# Mutating a nanobody against a DUF4440 domain protein

Target, a DUF4440 domain-containing protein from a Pseudomonadota bacterium: MKADQVLDDWQRFLNQGDLENIIRLYSDEAILWGTFSNIIRDSSKLIGEYFEELFEKDNLRVDWGTVYPRVYDGFHLYSGTYEFSYTDNKLVTLPARFTFAIGHEKDAVFKILAHHSSLIPNDPEL

Starting nanobody (VHH): QVQLQESGGGLVQAGGSLRLSCAASGSSDDIFNMGWYRQAPGKQREFVAISLPSSTNLAGSVKGRFTISRDNAKNTVYLQMNSLEPEDTAVYYCNVHVGSRQYWGQGTQVTVSA

The site combines a helical patch of the target (Asp4, Leu7, Asp8, Gln11) with strand residues Asp63 through Val71, Tyr78 and Glu83. Numbering is sequential along each chain and follows no antibody scheme. All structures and binding effects described here are computed, not measured.

## S28D/L52F/H97F

This mutant changes nanobody Ser28 in CDR1, Leu52 in CDR2 and His97 in CDR3. The starting design has no reliable binding pose, so their contacts are unknown. Predicted affinity decreases. The mutant's placement is also uncertain, leaving no structural explanation.

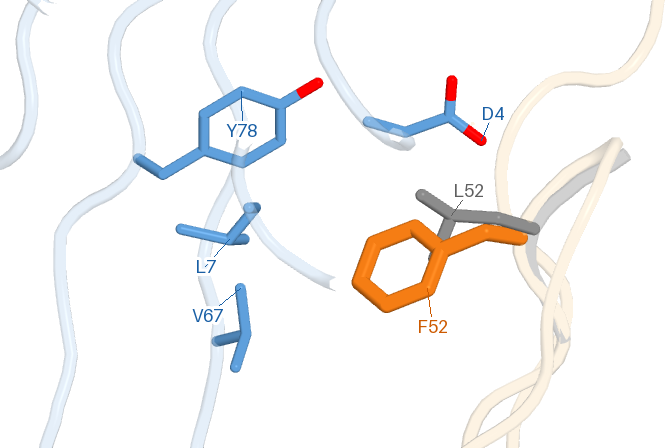
L52F near target Asp4, Leu7, Val67 and Tyr78, with the old binder overlaid on the new pose (old side chain gray, new orange, target residues blue). Only one of the repeated predictions is pictured each time, with dashes for its possible hydrogen bonds; the discussion ignores those that don't recur across predictions.

## F32Q/I50W/P53Y

The starting design's Phe32 in CDR1 and Ile50 and Pro53 in CDR2 likewise have no assignable partners. The predicted effect of replacing them is negative. The pose remains unresolved, and no single mutation can be blamed.

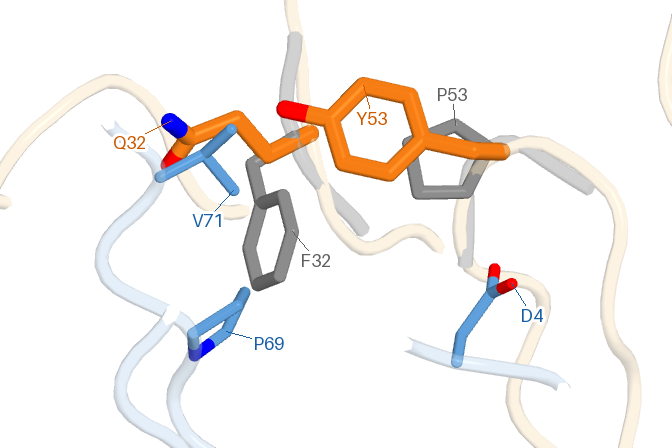
F32Q and P53Y near target Asp4, Pro69 and Val71, with the old binder overlaid on the new pose.

## L58A

Leu58, in CDR2 of the starting design, has no known contacts and is shortened to alanine. Predicted affinity increases greatly, making this the running best. The nanobody now adopts a defined pose, yet Ala58 has no consistent contact with the target. The benefit is probably indirect, perhaps through the way CDR2 sits.

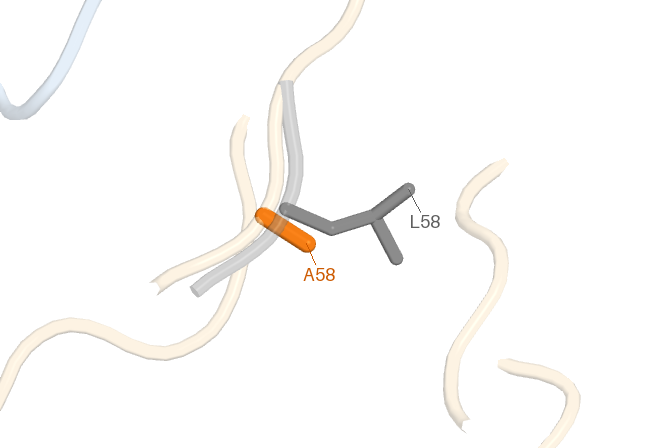
L58A, with no target residue near enough to draw.

## H97F

In the running best, His97 lies against target Tyr68 and Pro69. With phenylalanine there, predicted affinity is essentially unchanged, and the mutation is not kept. Phe97 meets the same partners, while nanobody Gln102 leaves Tyr68. Either ring seems to serve in this background.

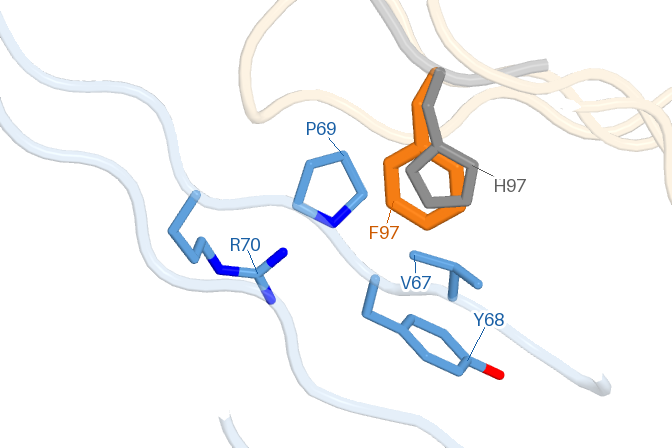
H97F beside target Val67, Tyr68, Pro69 and Arg70.

## S100W

Ser100 in CDR3 rests on target Arg70 and hydrogen-bonds to the backbone of Val71. Substituting tryptophan has a strongly negative predicted effect. The mutant can no longer be placed reliably, possibly because the indole is too large for this close approach to the strand.

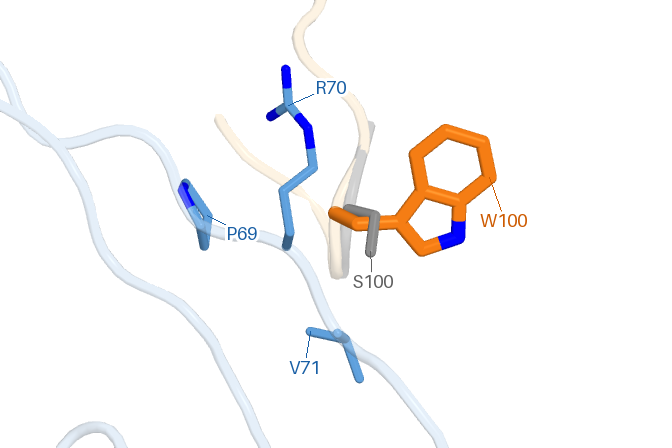
S100W near target Pro69, Arg70 and Val71, with the mutant overlaid on the earlier design's pose.

## P53F/H97F

Pro53 only grazes target Asp4 and Asp8, and His97 contacts Tyr68 and Pro69. Making both phenylalanine has a neutral predicted effect, so the running best stands. Phe53 sits more fully against the aspartates, and Phe97 keeps the histidine's partners. Elsewhere, nanobody Leu52 reaches target Val67 and Tyr37 trades packing on Thr66 for a hydrogen bond, but Phe47 and Ile50 lose their contacts with Gly65 and Val67. These changes may cancel.

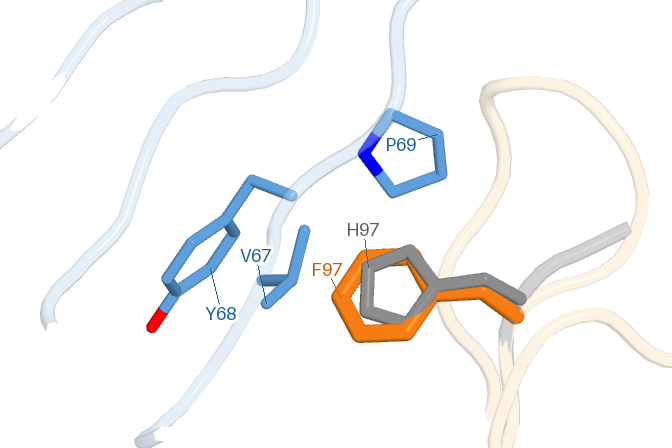
H97F beside target Val67, Tyr68 and Pro69.

## L52I/P53F

Leu52 touches target Trp64, next to Pro53 and its glancing contact with the helix. This pair of mutations increases predicted affinity and joins L58A in the running best.

Ile52 covers target Trp64 and Val67, while Phe53 spans Asp4, Leu7, Asp8 and Trp64. Framework Tyr37 gains a hydrogen bond to target Thr66, and the losses include a salt bridge from nanobody Lys63 to target Asp63. Phe53 did not reach Leu7 or Trp64 in the preceding mutant, so its branched neighbor may help seat it between helix and strand. Neither mutation is tested alone.

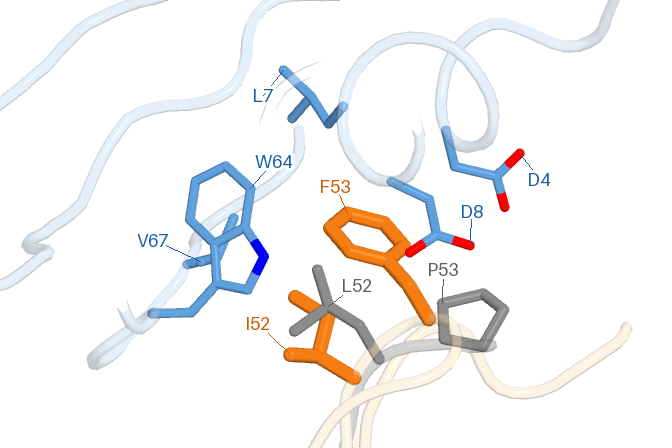
L52I and P53F with target Asp4, Leu7, Asp8, Trp64 and Val67.

## S28D/N33Q/H97F

Ser28 has no regular partner, Asn33 in CDR1 hydrogen-bonds to the backbone of target Val67, and His97 now touches only Pro69. The predicted effect is positive, and all three mutations enter the running best.

Asp28 stays clear of the target. Gln33 retains the backbone bond and also packs against Val67, while Phe97 extends across Thr66, Tyr68 and Pro69. Nanobody Ile50 picks up target Thr66, and Ser100 leaves Arg70 and gains a hydrogen bond to the Pro69 backbone. Fuller coverage of the strand is a plausible cause, though this mutant cannot apportion the credit.

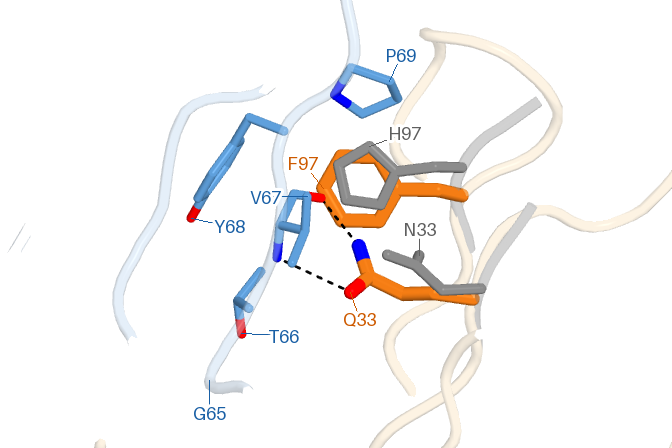
N33Q and H97F along target Gly65, Thr66, Val67, Tyr68 and Pro69.

## F32Y/F97R

Phe32 nestles among target Asp4, Val67, Pro69 and Tyr78, and Phe97 covers Thr66, Tyr68 and Pro69. With tyrosine and arginine in their places, predicted affinity decreases sharply. Tyr32 hydrogen-bonds to the Val67 backbone but retains packing only with Pro69, a partner that Arg97 loses. Both mutations bring polar groups to largely nonpolar surfaces, and the new bond apparently cannot repay the lost packing.

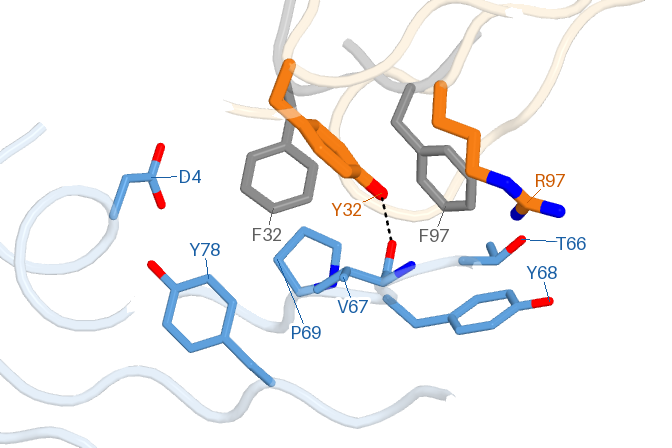
F32Y and F97R with target Asp4, Thr66, Val67, Tyr68, Pro69 and Tyr78.

## N57S/G99S/S100V

Asn57 in CDR2 contacts target Asp63 and hydrogen-bonds to the Trp64 backbone. In CDR3, Gly99 brushes Pro69 and Ser100 bonds to its backbone. The predicted effect is negligible, and the mutations are not carried forward. Ser57 and Ser99 reproduce the old contacts, and Val100 exchanges the hydrogen bond for packing on Pro69, Arg70 and Val71. Nanobody Phe32 slips off target Asp4. Modest side chains appear to be tolerated at these positions.

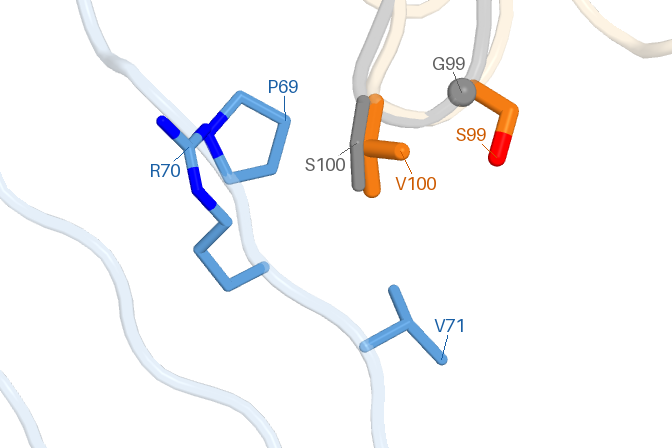
G99S and S100V near target Pro69, Arg70 and Val71.

## F32M

Here methionine alone replaces Phe32, which bridges target Asp4, Val67, Pro69 and Tyr78. Predicted affinity decreases. Met32 holds only Pro69, suggesting that a flexible hydrophobic chain cannot fill the space as the flat ring does.

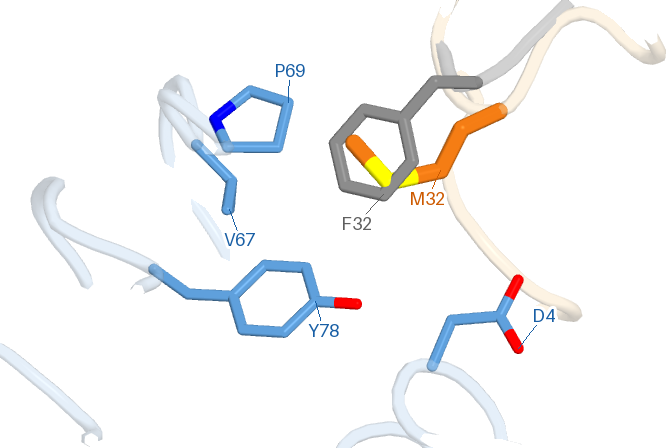
F32M with target Asp4, Val67, Pro69 and Tyr78.

## I52F/F53P

Ile52 lies on target Trp64 and Val67, and Phe53 links Trp64 to Asp4, Leu7 and Asp8. Moving the ring to position 52 and restoring proline at 53 has a large negative predicted effect. Phe52 keeps the isoleucine's partners, but Pro53 only skims Asp8. Nanobody Phe32 also shifts toward target Leu7, abandoning Val67, Pro69 and Tyr78. Lost helix packing and this displacement could both contribute.

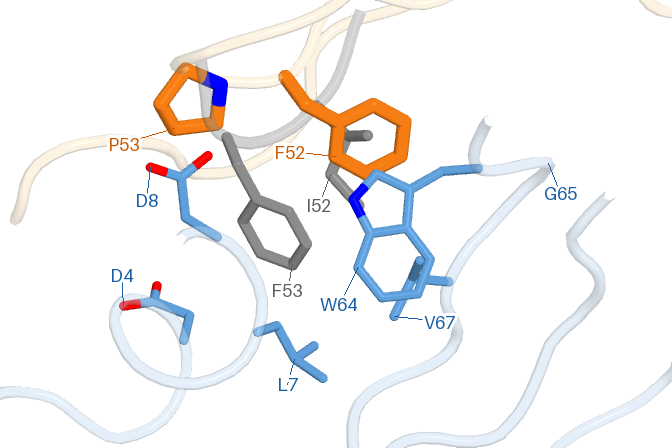
I52F and F53P with target Asp4, Leu7, Asp8, Trp64, Gly65 and Val67.

## I52W

Ile52, against target Trp64 and Val67, is enlarged to tryptophan. Predicted affinity decreases substantially. Trp52 keeps both partners and adds Leu7, and nanobody Asp30 forms a salt bridge with target Lys2. However, Phe53 loses target Trp64, Ile50 loses Thr66, and Ser100 loses its bond to Pro69. The indole probably gains its reach by pushing neighbors out of place.

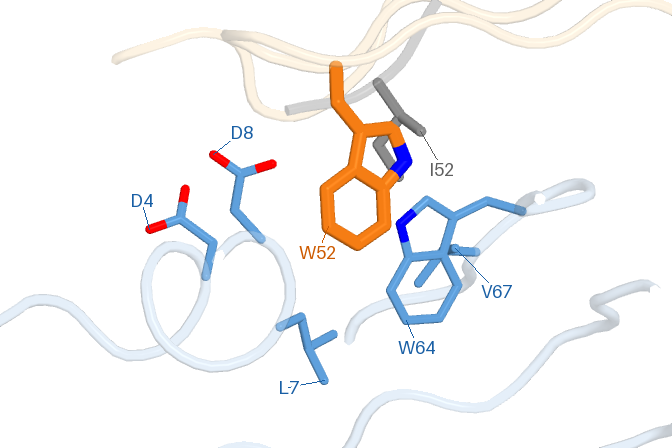
I52W with target Asp4, Leu7, Asp8, Trp64 and Val67.

## I52K

The same isoleucine on target Trp64 and Val67 becomes lysine. The predicted effect is strongly negative. Lys52 preserves those contacts and hydrogen-bonds to the Gly65 backbone, and the salt bridge to target Lys2 appears again. Nanobody Gln33 loses its packing on Val67, and Ser100 its bond to Pro69. Placing a charge in this hydrophobic patch likely costs more than the new polar contacts return.

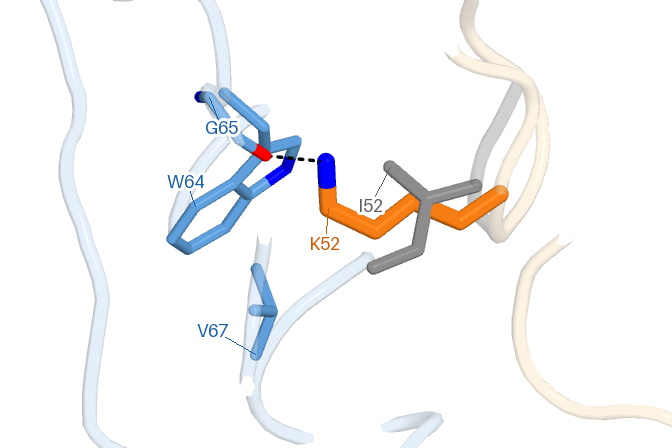
I52K beside target Trp64, Gly65 and Val67.

## Q33N

Gln33 both packs against target Val67 and bonds to its backbone. Reverting it to asparagine brings a large decrease in predicted affinity. The hydrogen bond survives but the packing goes, nanobody Ile50 and Phe97 both leave target Thr66, and Ser100 loses its bond to Pro69. This single reversion shows that glutamine matters in the running best, probably because its extra methylene allows the bond at a spacing that suits the surrounding residues.

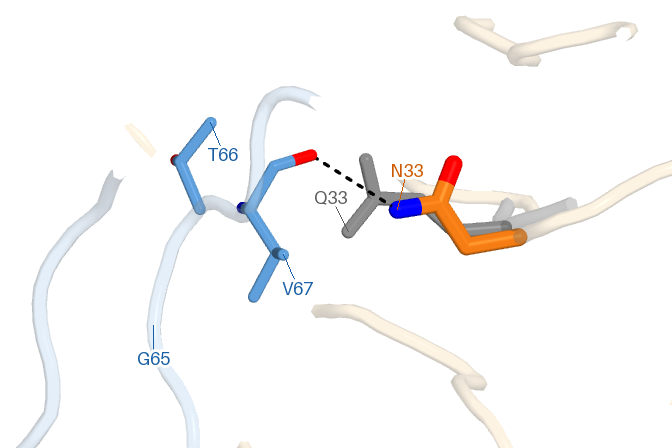
Q33N beside target Gly65, Thr66 and Val67.

## F32W/Q33H

Phe32 contacts target Asp4, Val67, Pro69 and Tyr78, while Gln33 engages Val67. For this mutant, predicted affinity decreases greatly. Trp32 keeps all but Asp4, and His33 matches the glutamine's contacts, although nanobody Ile50 and Phe97 lose target Thr66. The bulkier side chains may hold the nanobody off the strand, but the contacts explain the size of the loss only partly.

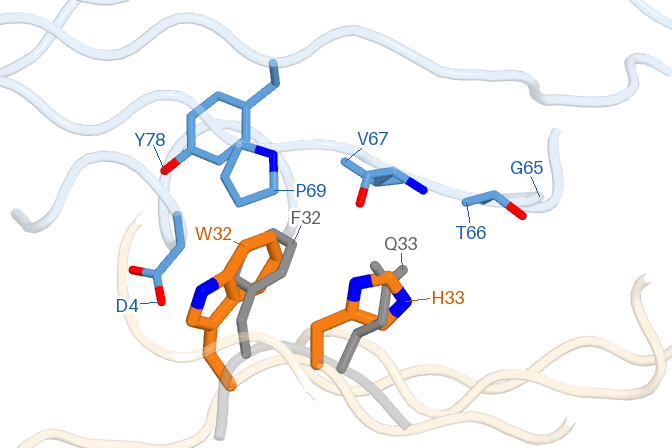
F32W and Q33H with target Asp4, Gly65, Thr66, Val67, Pro69 and Tyr78.

## T56Y/F97Y

Thr56 in CDR2 has no persistent target contact, while Phe97 lies across target Thr66, Tyr68 and Pro69. Two tyrosines here give a strongly negative predicted effect. Tyr56 finds no partner, Tyr97 and nanobody Ile50 lose Thr66, and Ser100 loses its bond to Pro69. The salt bridge from Asp30 to target Lys2 recurs. The added hydroxyl at 97 may fit poorly, but an indirect effect of Tyr56 is also possible.

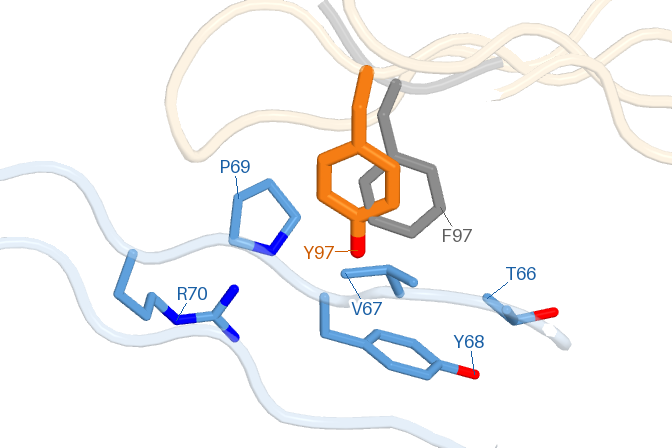
F97Y with target Thr66, Val67, Tyr68, Pro69 and Arg70.

## The resulting design

The overall best carries S28D/N33Q/L52I/P53F/L58A/H97F. Its predicted affinity is far above that of the start, and its interface is modelled with confidence.

Final nanobody: QVQLQESGGGLVQAGGSLRLSCAASGSDDDIFQMGWYRQAPGKQREFVAISIFSSTNAAGSVKGRFTISRDNAKNTVYLQMNSLEPEDTAVYYCNVFVGSRQYWGQGTQVTVSA

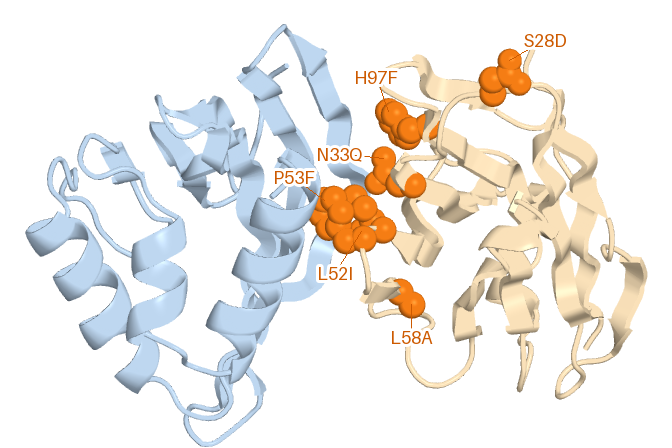
The final complex, with the target pale blue, the binder pale orange and side chains that differ from the start shown as orange spheres.

## What this target wants from a binder

The predictions favor close nonpolar packing along the target's Trp64 to Pro69 stretch, anchored by hydrogen bonds to its backbone. On the nanobody, they favor phenylalanine at 32 against target Val67, Pro69 and Tyr78, and glutamine at 33 to both bond to and pack on Val67. Position 52 suits a compact aliphatic residue, with isoleucine accompanying a Phe53 that joins target Trp64 to the helix. Phe97 covers target Thr66, Tyr68 and Pro69, though its advantage over histidine is unproven. Ala58 is favored despite making no steady contact.

Further hydrogen bonds in the model run from nanobody Tyr37 to target Thr66, Ser54 to Asp8, Ser55 to Gln11, and Asn57 and Ser100 to the backbones of Trp64 and Pro69. Positions 57, 99 and 100 seem to accept small substitutions.

The predictions disfavor tryptophan or lysine at 52, tryptophan at 100, methionine at 32 and asparagine at 33. Tyrosine or tryptophan at 32 and arginine or tyrosine at 97 are also suspect, though tested only in combinations. An added hydrogen bond or salt bridge is not expected to make up for disturbing the packing along the strand.